# Editing a helical minibinder against YhcF

The binder covers a surface of YhcF where helices, strands and loops meet, and where hydrophobic side chains lie among asparagines, lysines and arginines. YhcF is a DNA-binding transcriptional regulator of the GntR family, from Bacillaceae.

Target sequence, which may be one domain of the protein: MTPSFNDDQTIYRQIAHGIENQILGHVFNAEDKLPSLREQALELEVNINTITKSYNVLLDEELIEKRRGLGFFVTSTAYQAILSKRRRQFFETVVPRIKKDMSLLQIETEELVKALIHEQEK

Starting design, a minibinder of 74 residues: PSEEDRREFARVLARRGASPEQIEALYELYMEGDEELEEIMEMFRDGELTRQQALEIARFLGDYYIPEEEAEAQ

Computed backbone of the complex, before any changes:
């Protein structure tokens, strides 16, 4: 089985992921209004339908909501939902992948910890 | 929006195959001055969107504004 490239299908997910990062980073807080579909399409220089797909991902996960006549807003539960999802993904998917690579590359845990402590000084 | 704008809006949507329920839902958004819908209609008038694009986005807006999304199940 060969990995496939999926550039068109990942663009709207990358945009949604970026918005989640902005919520986690407190660029957008609960009850904040997101940019309109048009504003986002112009800012990111992408097709407006791509923004629609991105916002649909966020809507389906109840991270944002459409308010009649007003636009799209961050929900009161978005921050905790994203935080919980990203922590789960990290420990269930990312960490095992790191452990597999460490085994293949013969990297000991102590070596990784030393590297992590050094990087936090950026 | 004026009564003239309502009639024009409904005619355009009906010619594009929107159902009476879809037109009514989008009417409510239009009557409220929904900023997203107004921007989409402006982009369409300015030639920035094809008719298909504008309709798809309008349906998206209507779907998230209409609690009975399953009403399309006819």

Every gain, loss or neutral effect described here, like every structure, is computed rather than measured. Each variant is made from the working design, the best one so far, and compared with it.

At the start, the binder's third and fourth helices supply most of the interface. Binder F60 lies among target L37, L59 and F72, while acidic binder residues pair with target K33, R38, K66 and R68.

## L to M at position 29, I to V at position 40, I to T at position 57 and E to Q at position 68

Together, these edits have a positive predicted effect, and all are carried forward. In the fourth helix, T57 keeps the isoleucine's contact with target I48 and adds a hydrogen bond to target N49. Threonine, with both a methyl and a hydroxyl, suits such a mixed site. Binder Q68 gains a hydrogen bond to target R68, while M29 only grazes the target and V40 has no lasting contact.

Elsewhere, binder E35 leaves target K33 for G69 and L70, binder L49 reaches target I48, and binder Q53 loses its hydrogen bond to N49. No single edit can take the credit.

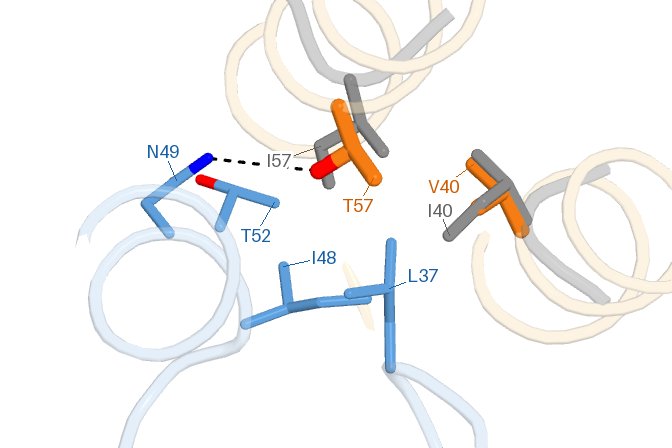
I to T at position 57 and I to V at position 40, with old side chains gray, new ones orange, and target L37, I48, N49 and T52 blue. In every panel, a dashed line is a polar contact in that particular model; the text goes by what most predictions agree on, which may be fewer bonds.

## Y to I at position 64

Isoleucine here is predicted to stabilize the complex, and it joins the working design. The tyrosine, in the fourth helix, hydrogen-bonds to target N56 and D60. I64 gives up those bonds, stays against target L59 and reaches K66 and F72. A compact hydrophobic side chain probably fits this patch well enough to outweigh the lost polar contacts.

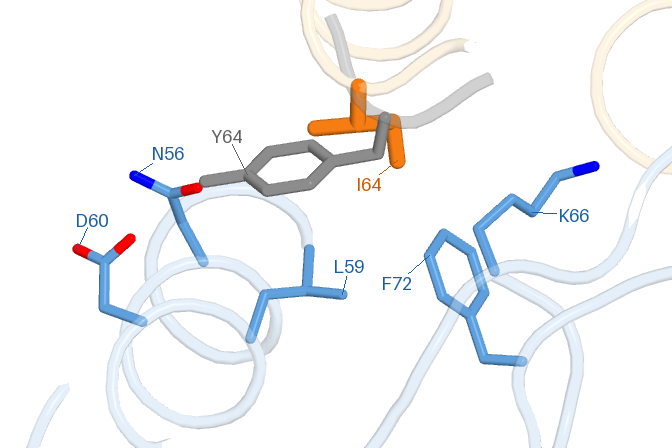
Y to I at position 64, with target N56, L59, D60, K66 and F72.

## F to L at position 60 and L to F at position 61

Swapping these fourth-helix neighbors puts the variant far behind in the prediction. F60 normally nestles among target L37, T52, N56, L59 and F72, while L61 only skims the surface. The variant cannot be placed reliably on the target, so its contacts are unknown. The ring may be needed at position 60, or it may be too bulky at 61.

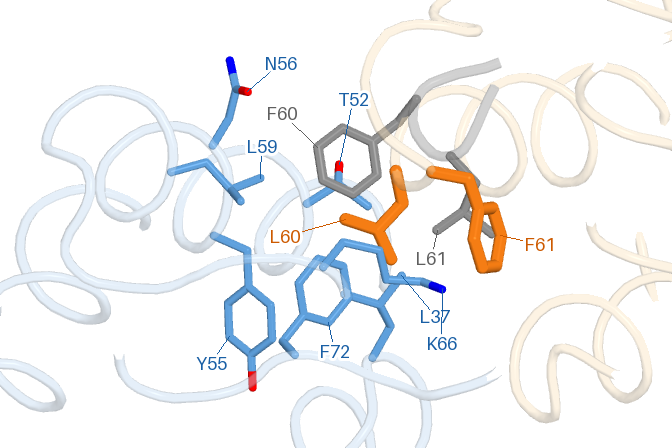
F to L at position 60 and L to F at position 61, overlaid on the earlier pose near target L37, L59 and F72.

## M to Y at position 43

With tyrosine here, the design is expected to be a much weaker binder. M43, in the third helix, rests against target R38 and I48, and no dependable binding arrangement emerges once it is replaced. A flexible methionine can plausibly follow a surface that a rigid ring cannot.

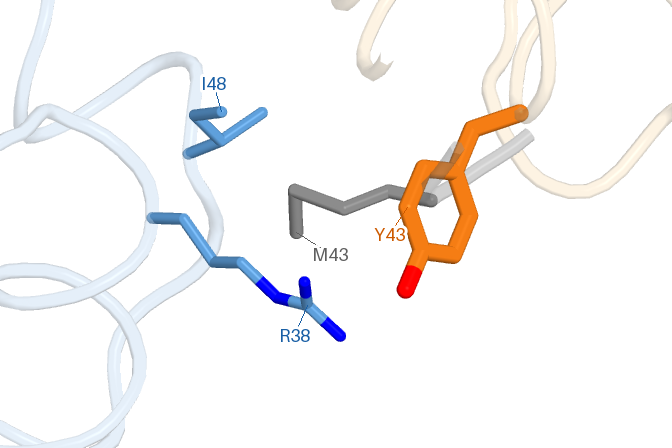
M to Y at position 43, overlaid on the earlier pose beside target R38 and I48.

## E to R at position 39, E to D at position 42, F to K at position 60 and L to V at position 61

The predicted effect of this set is strongly negative. In the working design, E39 hydrogen-bonds to target S36, E42 forms a salt bridge with target R38, and F60 covers the hydrophobic patch. The variant's placement is uncertain. Positive charge near R38 and a lysine among hydrophobic residues are both plausible liabilities, but their effects cannot be separated from those of the other edits.

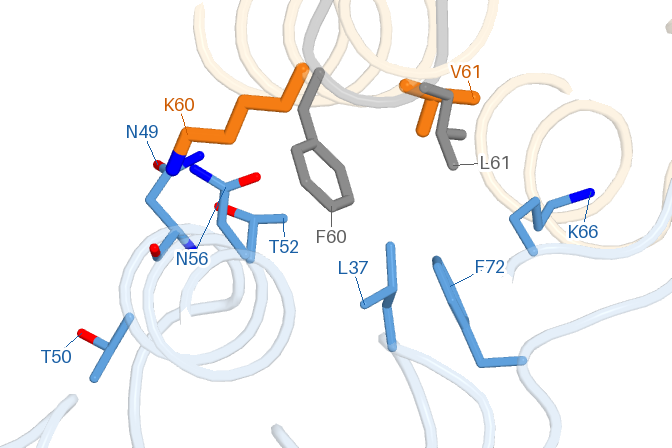
F to K at position 60 and L to V at position 61, overlaid on the earlier pose near target L37, T52, N56 and F72.

## E to Y at position 42

This single edit is predicted to destabilize the complex greatly. The third helix loses the salt bridge from E42 to target R38, and the tyrosine finds no lasting partner. Binder E32 also loses a hydrogen bond to the backbone of target G69. The simplest reading is that pairing with R38 matters, and a neutral ring is no substitute for the charge.

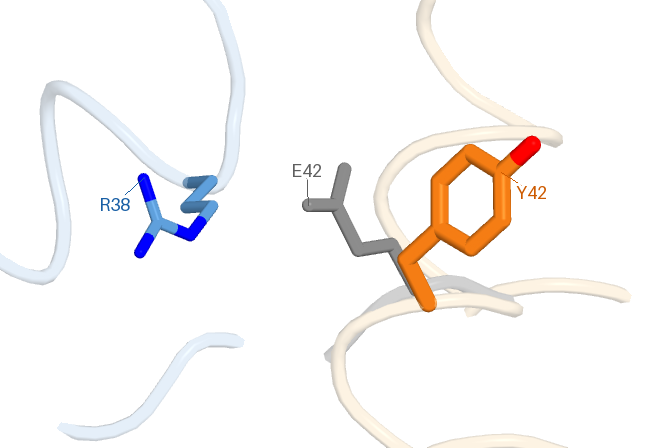
E to Y at position 42, with target R38.

## E to F at position 35 and E to Q at position 36

The pair comes out far behind in the prediction. At the start of the third helix, E35 makes a backbone-to-backbone hydrogen bond with target G69 and leans on L70. Binder E36 tucks among target S36, L37, K66 and F72 and hydrogen-bonds to the L37 backbone. The variant has no trustworthy bound structure. Glutamine keeps roughly the shape of glutamate, so the lost charge may matter, although F35 could also be responsible.

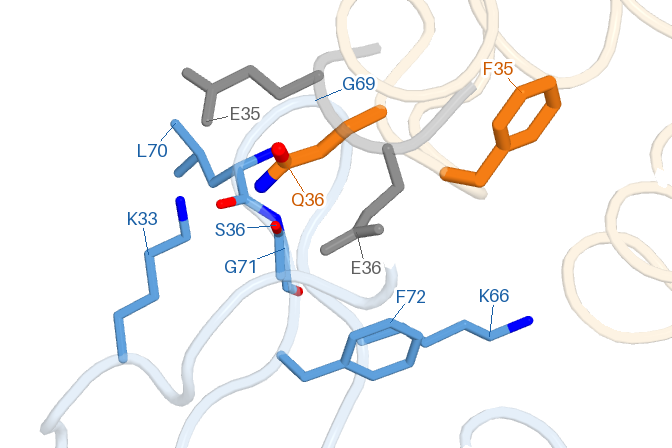
E to Q at position 36 and E to F at position 35, with target S36, K66, G69, L70 and F72.

## G to Q at position 33 and E to Y at position 36

A much weaker binder is expected from these edits. Binder G33 sits in a loop that just brushes target G69, close to where E36 is enclosed. How the variant would bind is unresolved. Tyrosine may crowd the E36 site, or the loop may need glycine's backbone freedom.

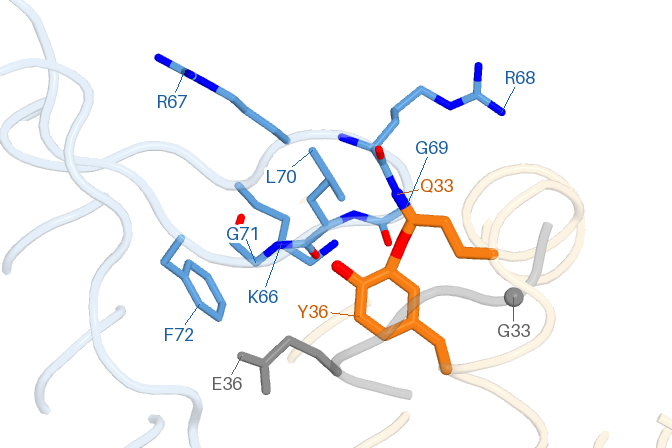
E to Y at position 36 and G to Q at position 33, overlaid on the earlier pose along target K66 to F72.

## E to K at position 56

Reversing this charge leaves the prediction essentially unchanged, so the working design keeps E56. The glutamate, in the fourth helix, hardly reaches target N49, whereas lysine lies against it. The position seems tolerant of either charge, and the closer contact brings no evident benefit.

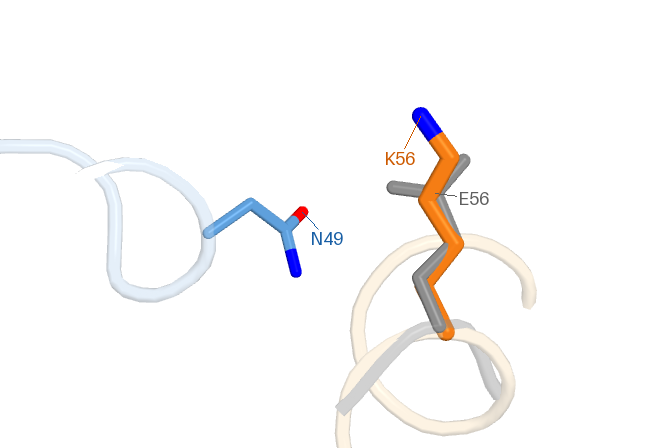
E to K at position 56, with target N49.

## E to Q at position 56 and P to E at position 67

This variant comes out ahead in the prediction and becomes the working design. Q56 settles against target N49, but so does lysine at no gain, so that contact is unlikely to be the whole explanation. E67 makes no steady contact, where the proline grazed target R68.

Nearby, binder Q68 moves from target R68 to a hydrogen bond with the K66 backbone, binder E69 forms a salt bridge with R68, and binder L61 meets target F72. Proline lacks the backbone hydrogen used in helical bonding, so removing it may let the fourth helix adjust, though neither edit is tested alone.

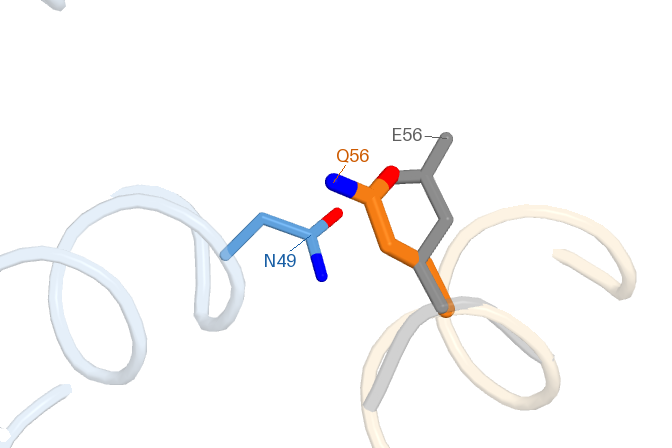
E to Q at position 56, with target N49.

## E to K at position 36 and L to V at position 61

These edits are predicted to destabilize the complex severely. They replace the glutamate that bonds to the target's L37 backbone and shorten the leucine touching target F72, and no reliable binding mode is found. A lysine beside target K66 is probably repelled, but the valine may contribute too.

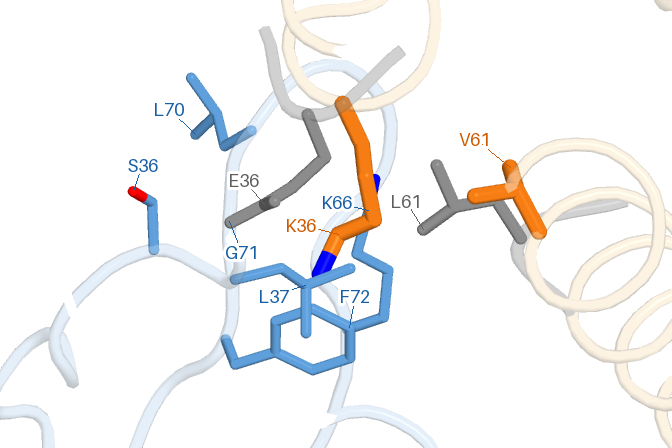
E to K at position 36 and L to V at position 61, overlaid on the earlier pose near target L37, K66 and F72.

## E to T at position 35, E to M at position 36, T to F at position 57 and F to S at position 60

The combination has a large negative predicted effect. It removes the side chains that hydrogen-bond to target L37 and N49, along with the ring covering target L59 and F72. With so much changed and the binder's position in doubt, the loss cannot be traced to one edit.

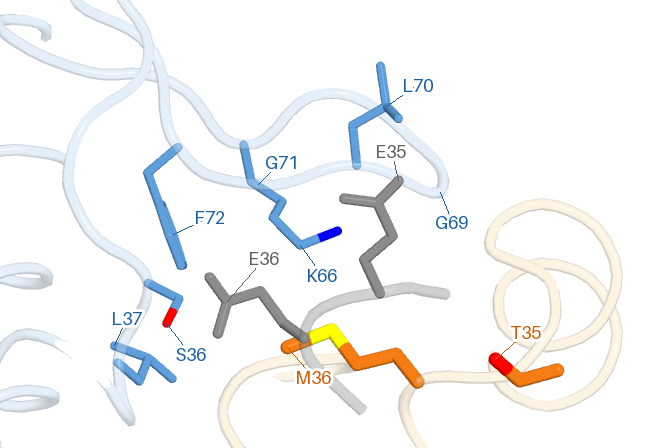
E to M at position 36 and E to T at position 35, overlaid on the earlier pose near target S36, L37, K66 and L70.

## E to R at position 36 and L to M at position 61

This variant is expected to be a far weaker binder, and its contacts cannot be modelled with confidence. Methionine preserves the hydrophobic character of the residue beside target F72. Arginine is the more drastic change, since it cannot accept a backbone hydrogen bond as glutamate can, and it brings positive charge toward target K66. That makes position 36 the likelier cause.

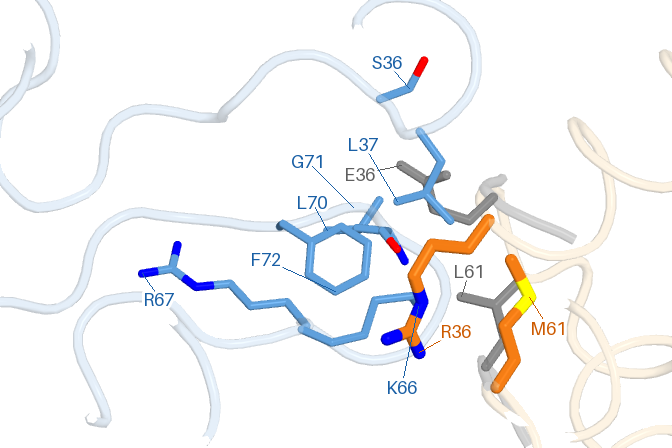
E to R at position 36 and L to M at position 61, overlaid on the earlier pose near target L37, K66 and F72.

## E to D at position 39

The shorter acid comes out about level in the prediction and is not carried forward. D39 stays against target R38 but loses the glutamate's hydrogen bond to target S36. That bond appears dispensable, at least while the negative charge remains.

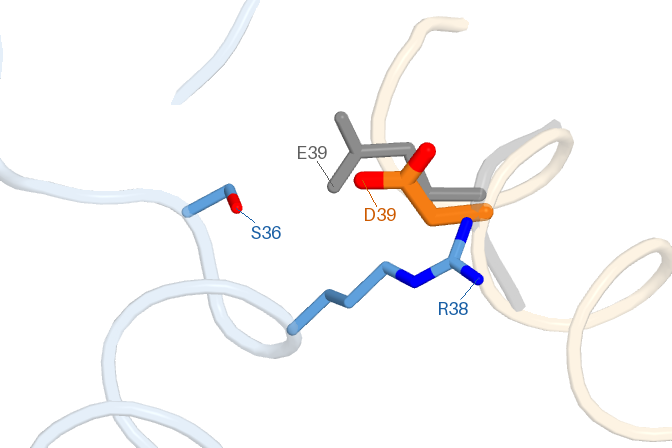
E to D at position 39, with target S36 and R38.

## R to F at position 6

Phenylalanine here is expected to make a stronger binder, and it enters the working design. Position 6 lies in the first helix, and neither residue makes lasting contact with the target. Elsewhere, binder Q53 gains packing and a backbone hydrogen bond with target N49, while binder L61 loses its contact with target F72. The effect may be indirect, since the contacts at position 6 do not explain it.

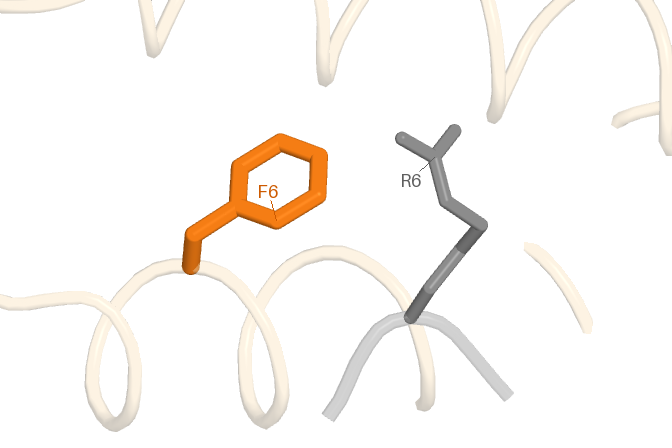
R to F at position 6, with the old binder overlaid on the new pose and no target residue near enough to draw.

## M to V at position 31, T to V at position 57, I to G at position 64 and Q to E at position 68

The predicted effect of this group is negative. V57 touches target I48 and T52 but lacks the hydroxyl to bond with N49. G64 gives up the isoleucine's packing against target L59, K66 and F72, and binder E68 loses the bond to the K66 backbone. Position 31 stays off the interface, and the salt bridge from binder E69 to target R68 disappears. Any of these losses could contribute.

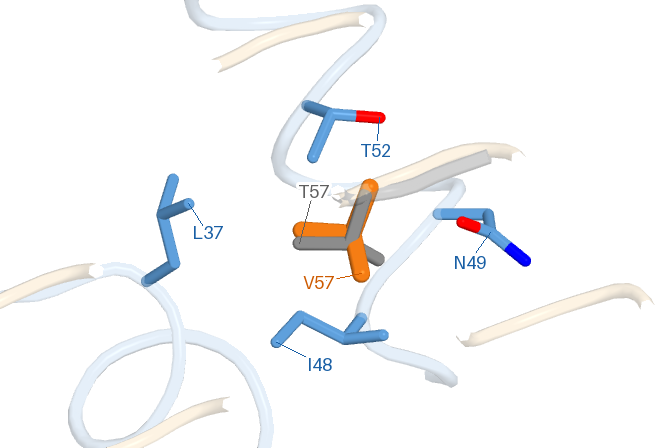
T to V at position 57, with target L37, I48, N49 and T52.

## T to Y at position 57

Tyrosine alone comes out behind in the prediction. It keeps contact with target I48 and reaches L37, but forfeits the hydrogen bond to N49. Binder E36, L49 and Q53 also lose contacts with target L37, I48 and N49, respectively. The larger ring seems to gain its contact at the expense of its neighbors.

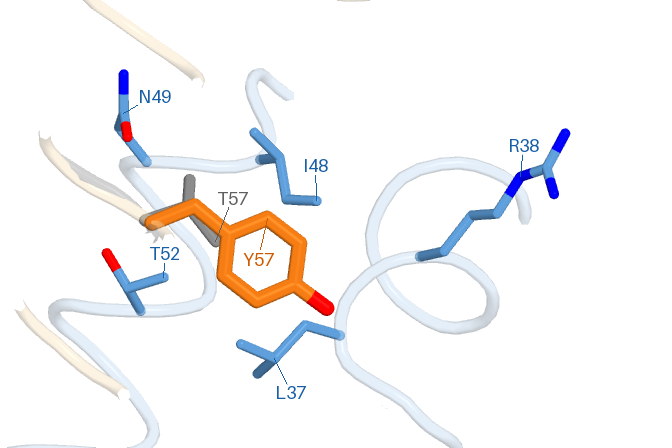
T to Y at position 57, with target L37, R38, I48, N49 and T52.

## The final design

The best design is the one completed by R to F at position 6. It also carries M29, V40, Q56, T57, I64, E67 and Q68 from earlier variants. It comes out far ahead of the start in the prediction, with a confidently modelled interface.

Final sequence: PSEEDFREFARVLARRGASPEQIEALYEMYMEGDEELEEVMEMFRDGELTRQQALQTARFLGDIYIEQEEAEAQ

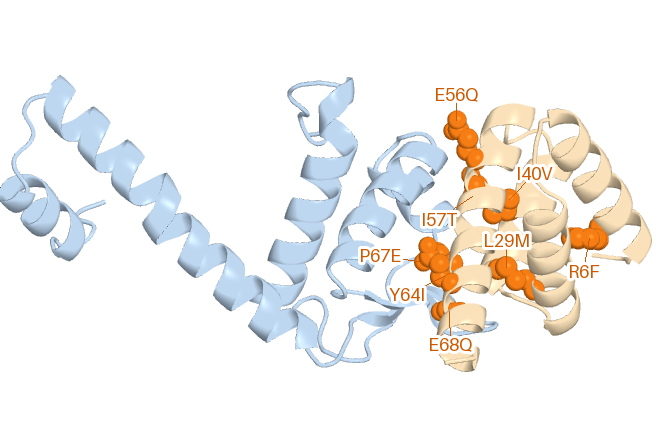
The whole final complex, with the target pale blue, the binder pale orange and side chains that differ from the start as orange spheres.

## What this target wants from a binder

The predictions favor hydrophobic cover for target L37, L59 and F72, with phenylalanine at binder position 60 and isoleucine rather than tyrosine at 64. Around target I48 and N49, they favor a flexible methionine at 43 and a small, hydrogen-bonding threonine at 57. Tyrosine fares worse at both.

They also favor acidic side chains facing target R38, K66 and R68. The evidence is clearest for binder E42, opposite R38. Binder E36 looks worth preserving too, since every variant that replaces it falls far behind, although each carries other edits. There is more latitude at position 56, and position 39 accepts either acid.

The changes to avoid, as far as these predictions show, are removing the acids at 36 and 42, giving up the ring at 60, and putting bulky rings at 43 or 57.